# Mutating a minibinder against flagellar assembly protein T

The target is the flagellar assembly protein T middle domain-containing protein from Undibacterium jejuense.

Target sequence: MTFVSGFCAAQALIPARDSGRSVLLTGFAVAHPTQLIDIDDIALGFPRELARRLEQGQQFSVRSTPELLSFNWQLNPPTPKMLAQVAETYKARYVISGDVRNAGIRIQPLMFGLWEKKIRALDVEIYVYDAQAGTLIESFKFTGSATGDVLVGKDYSFDGEAFRFTPFGKAIDDLIEQSAQAISSRLIVRP

Starting binder sequence: ERRRERLLKLLEEFNRGFREFIFELWRKIDEEDDKELVESYFEIYAEYVRFRRRIVKLFKRLLRR

Structure prediction before any mutation:
Amino acid sequence: MTFVSGFCAAQALIPARDSGRSVLLTGFAVAHPTQLIDIDDIALGFPRELARRLEQGQQFSVRSTPELLSFNWQLNPPTPKMLAQVAETYKARYVISGDVRNAGIRIQPLMFGLWEKKIRALDVEIYVYDAQAGTLIESFKFTGSATGDVLVGKDYSFDGEAFRFTPFGKAIDDLIEQSAQAISSRLIVRP
Amino acid sequence: ERRRERLLKLLEEFNRGFREFIFELWRKIDEEDDKELVESYFEIYAEYVRFRRRIVKLFKRLLRR
Repeated sequence: MTFVSGFCAAQALIPARDSGRSVLLTGFAVAHPTQLIDIDDIALGFPRELARRLEQGQQFSVRSTPELLSFNWQLNPPTPKMLAQVAETYKARYVISGDVRNAGIRIQPLMFGLWEKKIRALDVEIYVYDAQAGTLIESFKFTGSATGDVLVGKDYSFDGEAFRFTPFGKAIDDLIEQSAQAISSRLIVRP
Repeated sequence: ERRRERLLKLLEEFNRGFREFIFELWRKIDEEDDKELVESYFEIYAEYVRFRRRIVKLFKRLLRR
């Protein structure tokens, strides 16, 4: 006589079966927020879209926790004890976090200054941990860039269609896809 | 102009202080064995990240004016 409503059976118990492919994806830290005054929410949007792409192949169960950031993990990596605490608290085997290192616009003069080429790059470092083992699997470095008129000087939302169609928005979308493919390939071969 | 430069400098200084505070919270989590205190540190961490996001949004609105 331990019945609950009729839908709580196998579906409620499956999360433990996916613990080998369970992923916690944190929010991304932004090293230089002044470089992103024209785009809201990239620290939330990038990992959210990355999580969506990782789940898309049905190989991983991804939980997002944007309130957990990886500030200075490249200099002060989490210890096995800290990783174990995160894994237990969030019921995840893998912890993925990242830093937006640069998002600045560089102006490259051409023809002795007669023309200008604007380049905007997003430099992202992504850390993938096996939090239950307490070990770093890989630290990825990705760069996405766009040229032309990449400064919008406007209030873009990361999720907005207007941002999506900018050269920079397209470059970021490609970068997210690259990141998802690299992470998925690295993790899917693990036992 | 000069107001914009001052606001950009203040935002950078705020972000630096925020990173230093978050780094100390991580150290406390690493040093602490009491699970209830660790949970409290994670809660404070989350609230501070939310607060920082509100501040950054305010600075961006001021810079866009």

All structures here are computer models, and every effect on binding is predicted from them rather than measured.

## E31N, A46F and L63Y

The starting binder is our current lead. E31N changes a helix 1 glutamate that grazes target Lys81, while A46F and L63Y enlarge helix 2 residues resting on target Glu67 and Ile37, respectively.

Honestly, this mutant looks like a large step backward in predicted binding. It cannot be placed reliably on the target. A ring replacing the small Ala46 may crowd the interface, but the three effects cannot be separated.

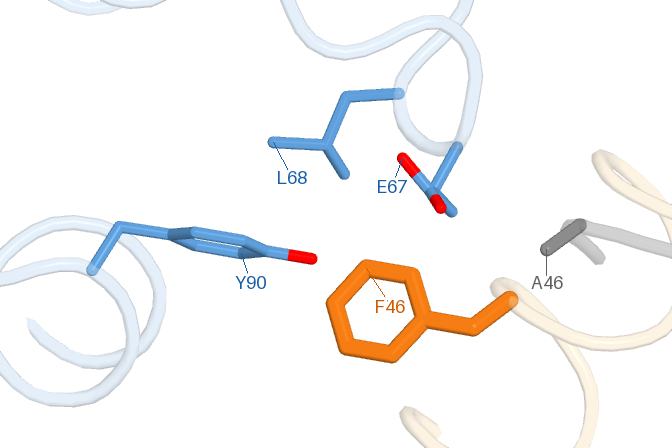
A46F near target Glu67, Leu68 and Tyr90, with the old side chain gray, the new one orange and target residues blue. Here and below, any dashes link polar atoms that lie close in one sampled model; the description keeps to bonds found in a majority of the models.

## F42W

Binder Phe42, in helix 2, sits against target Leu68 and Val86. With F42W, the predicted interaction is essentially undisturbed, and the current lead keeps its phenylalanine.

Trp42 holds on to target Leu68 but not Val86. Elsewhere, helix 1 gains contacts with target Trp73 and Gln74 and loses some around Pro33, so the changes may roughly cancel.

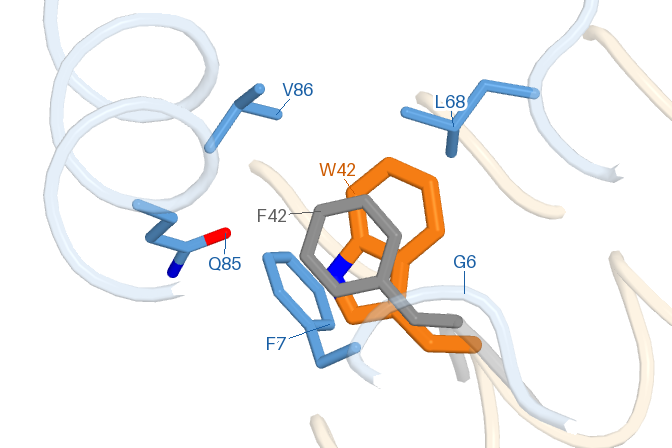
F42W beside target Leu68, Gln85 and Val86.

## E31R, E32K and R50E

These mutations reverse three binder charges. Glu31 brushes target Lys81, the backbone of loop residue Glu32 hydrogen-bonds to that lysine, and Arg50 in helix 2 forms a salt bridge with target Glu67.

Relative to the current lead, the trio is predicted to strongly disfavor complex formation. No dependable binding arrangement emerges. Repulsion is a plausible cause, since each new side chain would lie near a target residue of like charge.

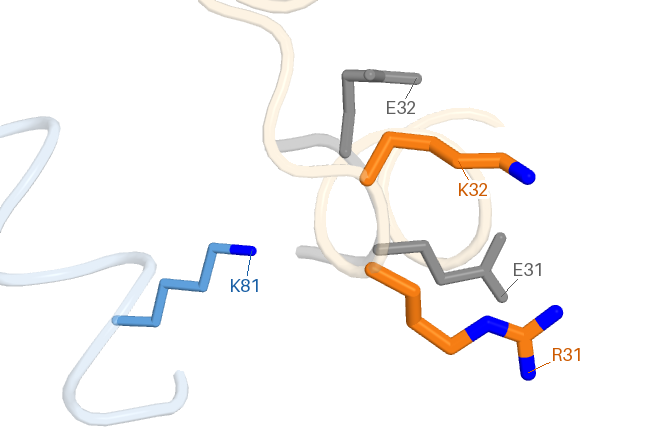
E32K and E31R near target Lys81, with the mutant laid onto the earlier design's pose.

## R53K

Binder Arg53, in helix 2, lies against target Leu44 and Pro66 and hydrogen-bonds to the proline's backbone. R53K, when compared with the current lead, produces looser predicted binding.

The mutant's placement is uncertain. Because lysine preserves the positive charge, the loss suggests that arginine's reach and flat, hydrogen-bonding tip matter here.

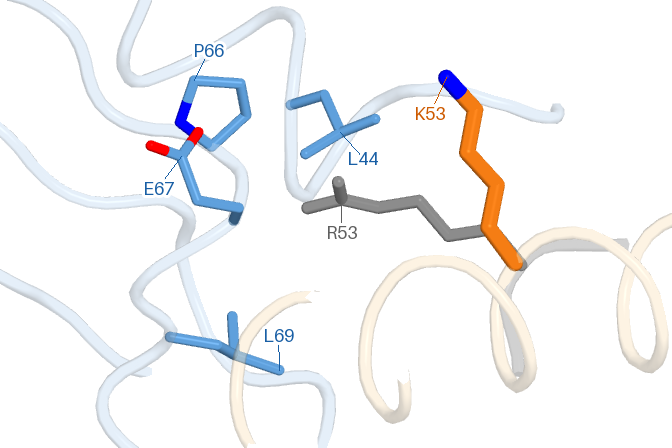
R53K with target Leu44, Pro66, Glu67 and Leu69.

## E12K, E32K and R53N

Each of these binder positions makes a hydrogen bond: Glu12 in helix 1 to target Thr34, Glu32 through its backbone to target Lys81, and Arg53 to the backbone of target Pro66.

Basically, E12K, E32K and R53N push predicted binding far downward, leaving no trustworthy model of the complex. Asparagine is probably too short to replace Arg53, although the two charge reversals could also contribute.

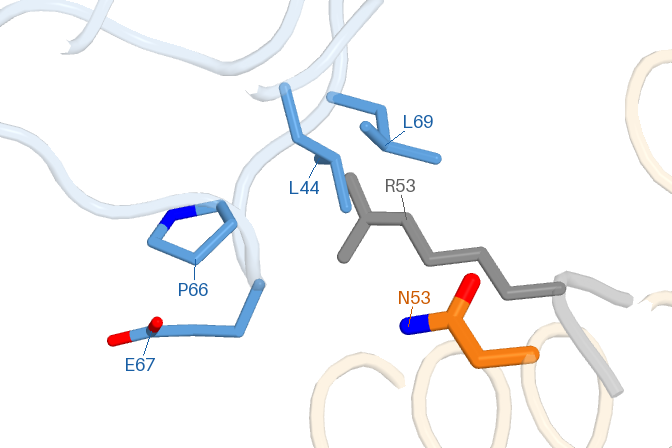
R53N with target Leu44, Pro66, Glu67 and Leu69.

## Y45M

Binder Tyr45, in helix 2, leans on target Glu67 and Leu68 and hydrogen-bonds to the backbone of Leu69. Honestly, the Y45M mutant looks like an improvement in predicted binding, and it becomes the current lead.

Met45 only skims those three residues. However, binder Ile29, Asp30 and Lys35 now meet target Gln85, Met82 and Glu88, respectively, while binder Leu11 and Asn15 lose some contacts. Perhaps the slimmer, flexible methionine lets the binder settle against that target helix, outweighing the lost hydrogen bond.

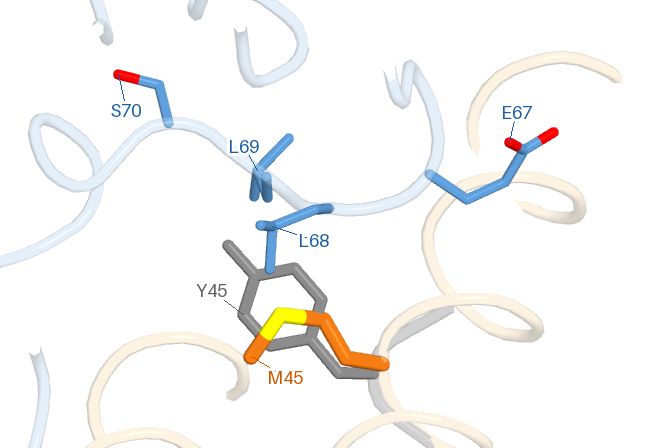
Y45M alongside target Glu67, Leu68, Leu69 and Ser70.

## E1N

Glu1, at the binder's N-terminus, has no lasting contact with the target. Due to E1N, the predicted interaction is undermined, so Glu1 stays.

Asn1 makes no lasting contact either, yet binder Phe18 loses target Leu69, and binder Trp26 loses target Leu68 and Val86. Local contacts do not explain this distant effect.

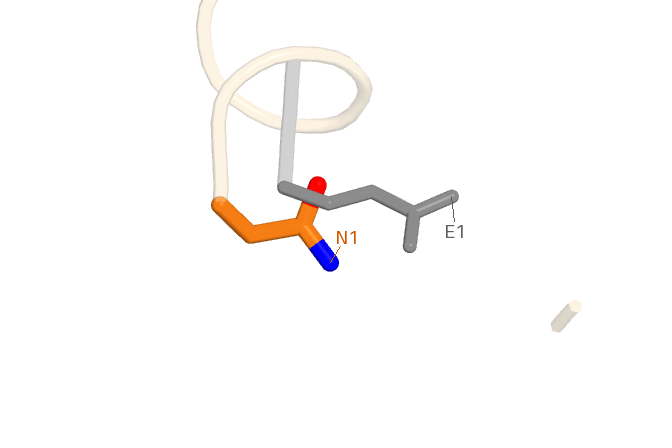
E1N, with no target residue close enough to be drawn.

## I22F

In the current lead, Ile22 of helix 1 makes only glancing contact with target Leu69. Relative to that lead, I22F seems to disfavor complex formation in the models.

Phe22 brushes target Gln74 instead, and the binder shifts. Some contacts appear, but binder Phe18 loses target Leu69, and binder Trp26 loses target Leu68 and Val86. The larger ring may be displacing more useful packing.

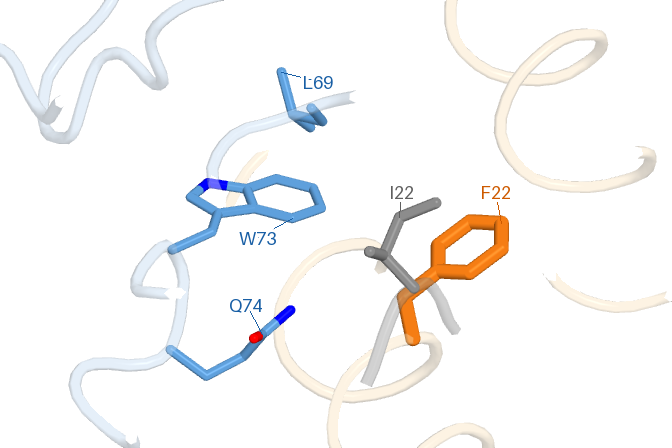
I22F near target Leu69, Trp73 and Gln74.

## E32K, R50G and R52S

The backbone of binder Glu32 now hydrogen-bonds to target Gln85. In helix 2, Arg50 pairs with target Glu67, and Arg52 just reaches target Pro33.

These mutations, when compared with the current lead, produce far looser predicted binding. The complex is too uncertain to interpret. Glycine cannot form the salt bridge and tends to destabilize helices, which makes R50G a reasonable but unproven suspect.

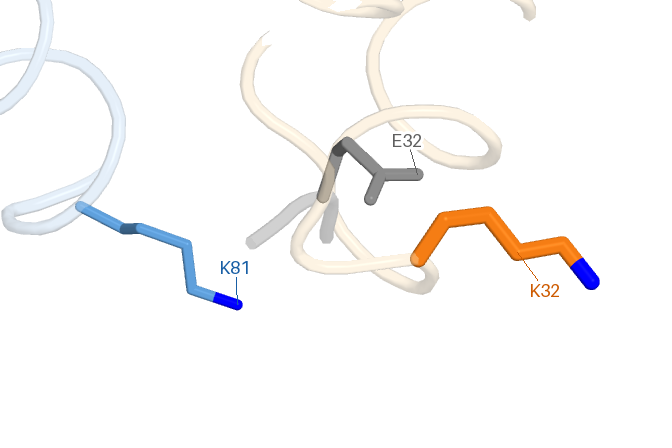
E32K near target Lys81.

## E31D

This mutation shortens binder Glu31, which lightly touches target Lys81, without altering its charge. Basically, E31D pushes predicted binding sharply downward.

Asp31 has no persistent partner, and the binder moves. Despite gains elsewhere, its Trp26 leaves target Leu68 and Val86, and its Ile29 leaves target Gln85. Aspartate suits helices less well than glutamate and may disturb the end of helix 1.

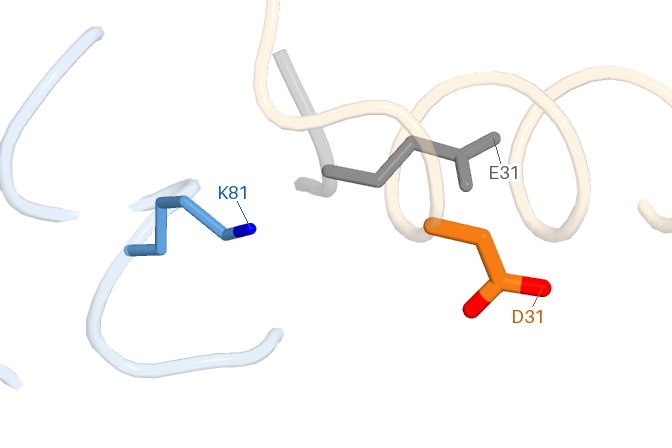
E31D near target Lys81.

## L11F, R19I and E32Q

In helix 1, binder Leu11 skims target Thr34 and Ile37, and binder Arg19 grazes target Asn72. The loop's Glu32 supplies its backbone hydrogen bond to target Gln85.

Honestly, this mutant looks like a major setback for predicted binding, with no convincing placement on the target. The light side-chain contacts being replaced do not explain so large a loss.

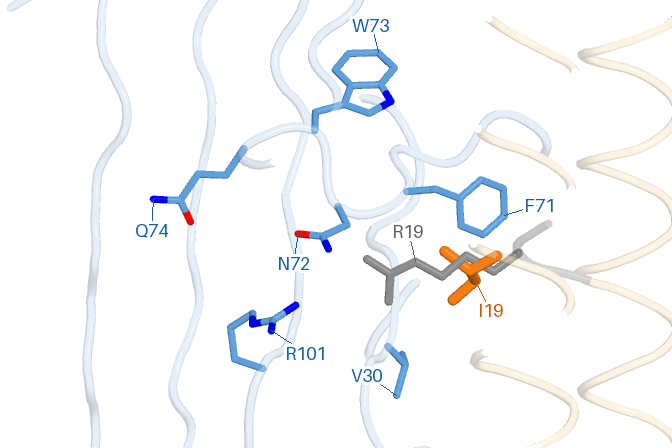
R19I among target Phe71, Asn72, Trp73 and Arg101.

## N15A, R27M and V49H

In helix 1, binder Asn15 rests on target Pro33, while binder Arg27 has no regular partner. Val49 in helix 2 nestles against target Glu67 and Leu69.

Due to these mutations, the predicted interaction is severely undermined, and no reliable complex emerges. The larger, more polar histidine may fit poorly in valine's place, though it is not tested alone.

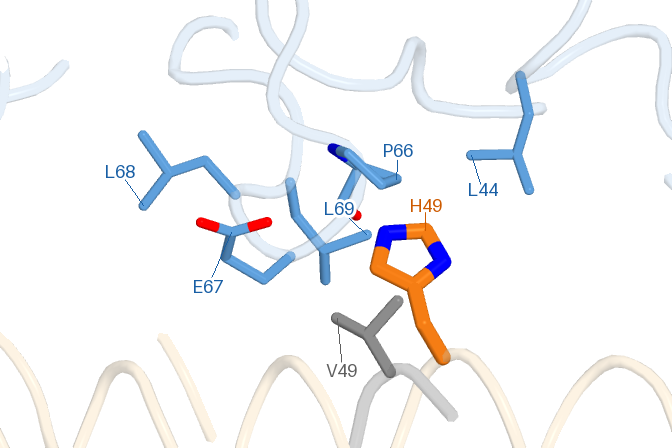
V49H near target Pro66, Glu67, Leu68 and Leu69.

## L11Q, R19M and R27H

All three mutations fall in helix 1. Binder Leu11 lightly contacts target Thr34 and Ile37, binder Arg19 brushes target Asn72, and binder Arg27 touches nothing consistently.

Relative to the current lead, the combination is predicted to heavily disfavor complex formation. How the mutant would sit is unclear, so contacts offer no explanation.

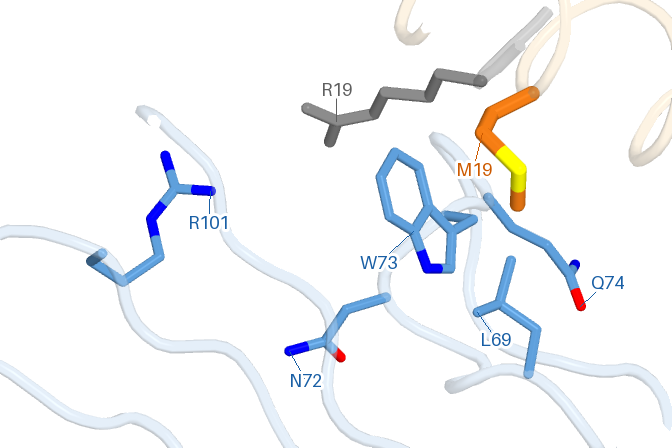
R19M near target Asn72, Trp73 and Gln74, with the mutant laid onto the earlier design's pose.

## F18L, W26V and M45F

In helix 1, binder Phe18 meets target Leu69, and binder Trp26 spans target Leu68, Met82 and Val86. Binder Met45 skims target Glu67 through Leu69. The three mutations, when compared with the current lead, produce much looser predicted binding.

Leu18 has no lasting contact, Val26 touches target Phe71 and Met82, and binder Phe45 lies against target Leu68 and Phe71. Valine probably cannot cover the hydrophobic patch as tryptophan does, and restoring a ring at position 45 may undo the benefit of Y45M.

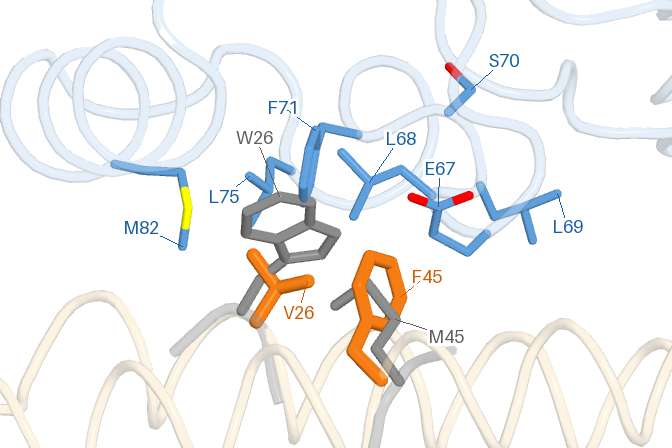
W26V and M45F with target Leu68, Leu69, Phe71 and Met82.

## F18H, R19K and R52H

Binder Phe18 rests on target Leu69, while binder Arg19 and Arg52 only graze target Asn72 and Pro33, respectively. Basically, these mutations push predicted binding far upward. They join Y45M in the current lead.

Lys19 lies against target Phe71, binder His18 just reaches target Leu69, and binder His52 has no stable contact. Binder Leu11 regains target Pro33 and Thr34, and binder Asn15 again hydrogen-bonds to the backbone of target Val30, although binder Arg53 and Lys60 lose salt bridges. Lysine's hydrocarbon stem suits an aromatic neighbor, and helix 1 may be better seated, but no single mutation can take the credit.

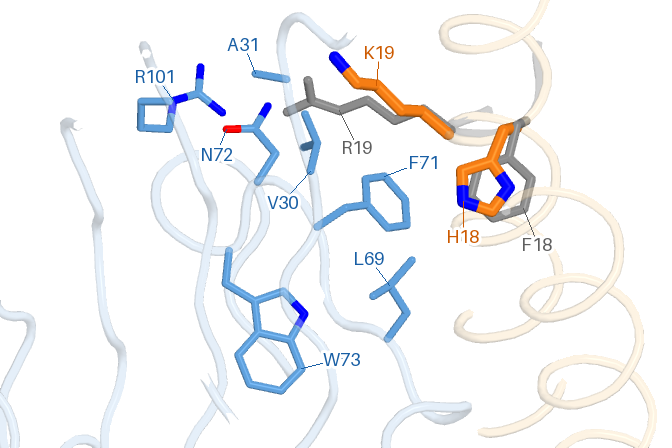
R19K and F18H among target Val30, Leu69, Phe71 and Asn72.

## F23N, F42V and R53I

Binder Phe23, in helix 1, contacts target Phe71 and Asn76. Binder Phe42 sits among target Leu68, Gln85, Val86, Thr89 and Tyr90, and binder Arg53 touches target Leu44 and hydrogen-bonds to the Pro66 backbone.

Honestly, this mutant looks like a big step backward in predicted binding. Asn23 hardly reaches its neighbors, Val42 loses its contacts, and Ile53 keeps only target Leu44. The missing aromatic packing and hydrogen bond probably add up.

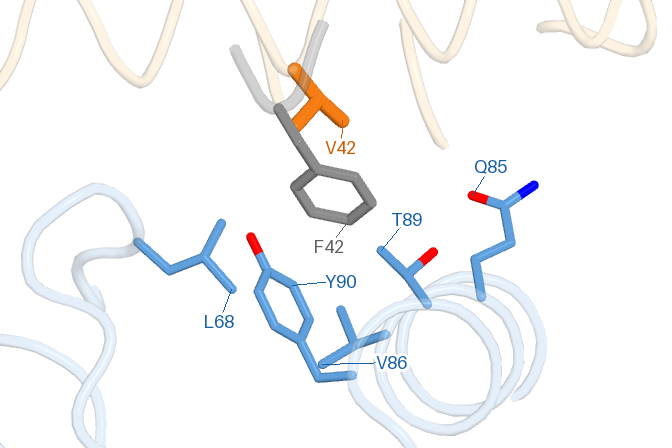
F42V with target Leu68, Gln85, Val86, Thr89 and Tyr90.

## N15V, K57Y and R64L

Binder Asn15 touches target Pro33 and hydrogen-bonds to the backbone of Val30 and Ala31. In helix 2, Lys57 forms a salt bridge with target Asp41. Binder Arg64 forms another with target Asp40 and hydrogen-bonds to the Ile37 backbone.

Due to these mutations, the predicted interaction is greatly weakened. Val15 still touches target Pro33, binder Tyr57 finds no steady partner, and binder Leu64 meets target Ile37 and Lys154. Nonpolar contact apparently cannot replace the lost polar interactions.

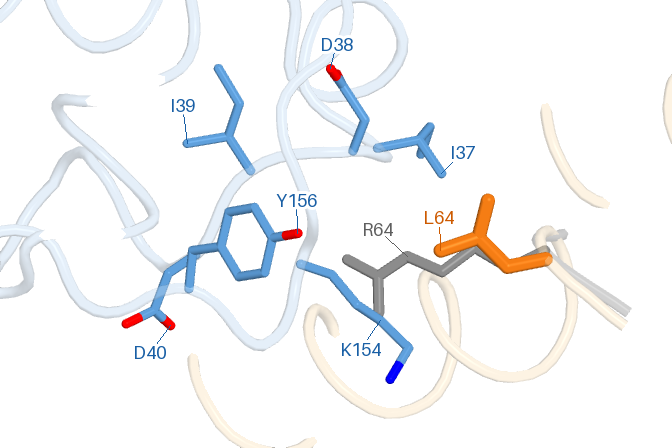
R64L near target Ile37, Asp40, Lys154 and Tyr156.

## The design with F18H, R19K, Y45M and R52H

The best design overall carries these four mutations. Its interface is modelled with confidence, and its predicted binding is far better than that of the starting binder.

Final sequence: ERRRERLLKLLEEFNRGHKEFIFELWRKIDEEDDKELVESYFEIMAEYVRFHRRIVKLFKRLLRR

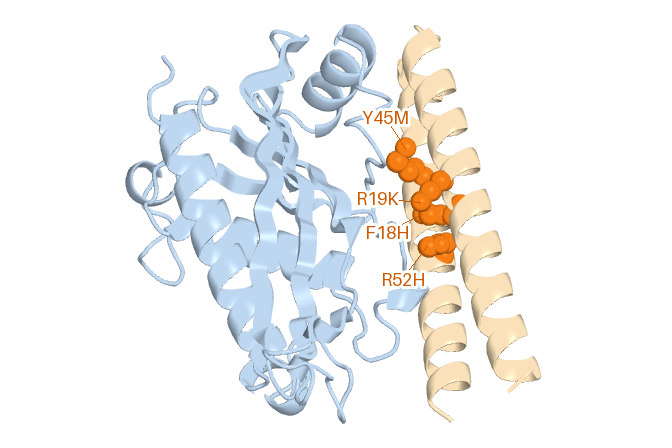
The whole final complex, with the target pale blue, the binder pale orange and the side chains that differ from the start as orange spheres.

## What this target wants from a binder

The predictions favor a hydrophobic center, with binder Trp26 and Phe42 covering target Leu68 and the helix around Val86. Tryptophan is tolerated at position 42 without clear gain, while position 45 does better with methionine than tyrosine. Binder Phe23 and Lys19 rest on target Phe71, though the evidence for Lys19 comes only together with His18 and His52.

Around this center, the favored models use specific polar contacts. Binder Asn15, Arg53, Lys60 and Arg64 hydrogen-bond to the target's backbone, and even lysine is a poorer choice at position 53. Positive charges at binder positions 50, 57 and 64 complement target Glu67, Asp41 and Asp40, respectively.

Single mutants argue against I22F, E31D and E1N, showing that a position with little target contact is not necessarily free to change. With less certainty, because the mutations come in groups, the predictions also favor keeping Glu32 and the compact Ala46 and Val49, and avoiding smaller residues at binder positions 23, 26 and 42 or hydrophobic replacements for the polar contacts.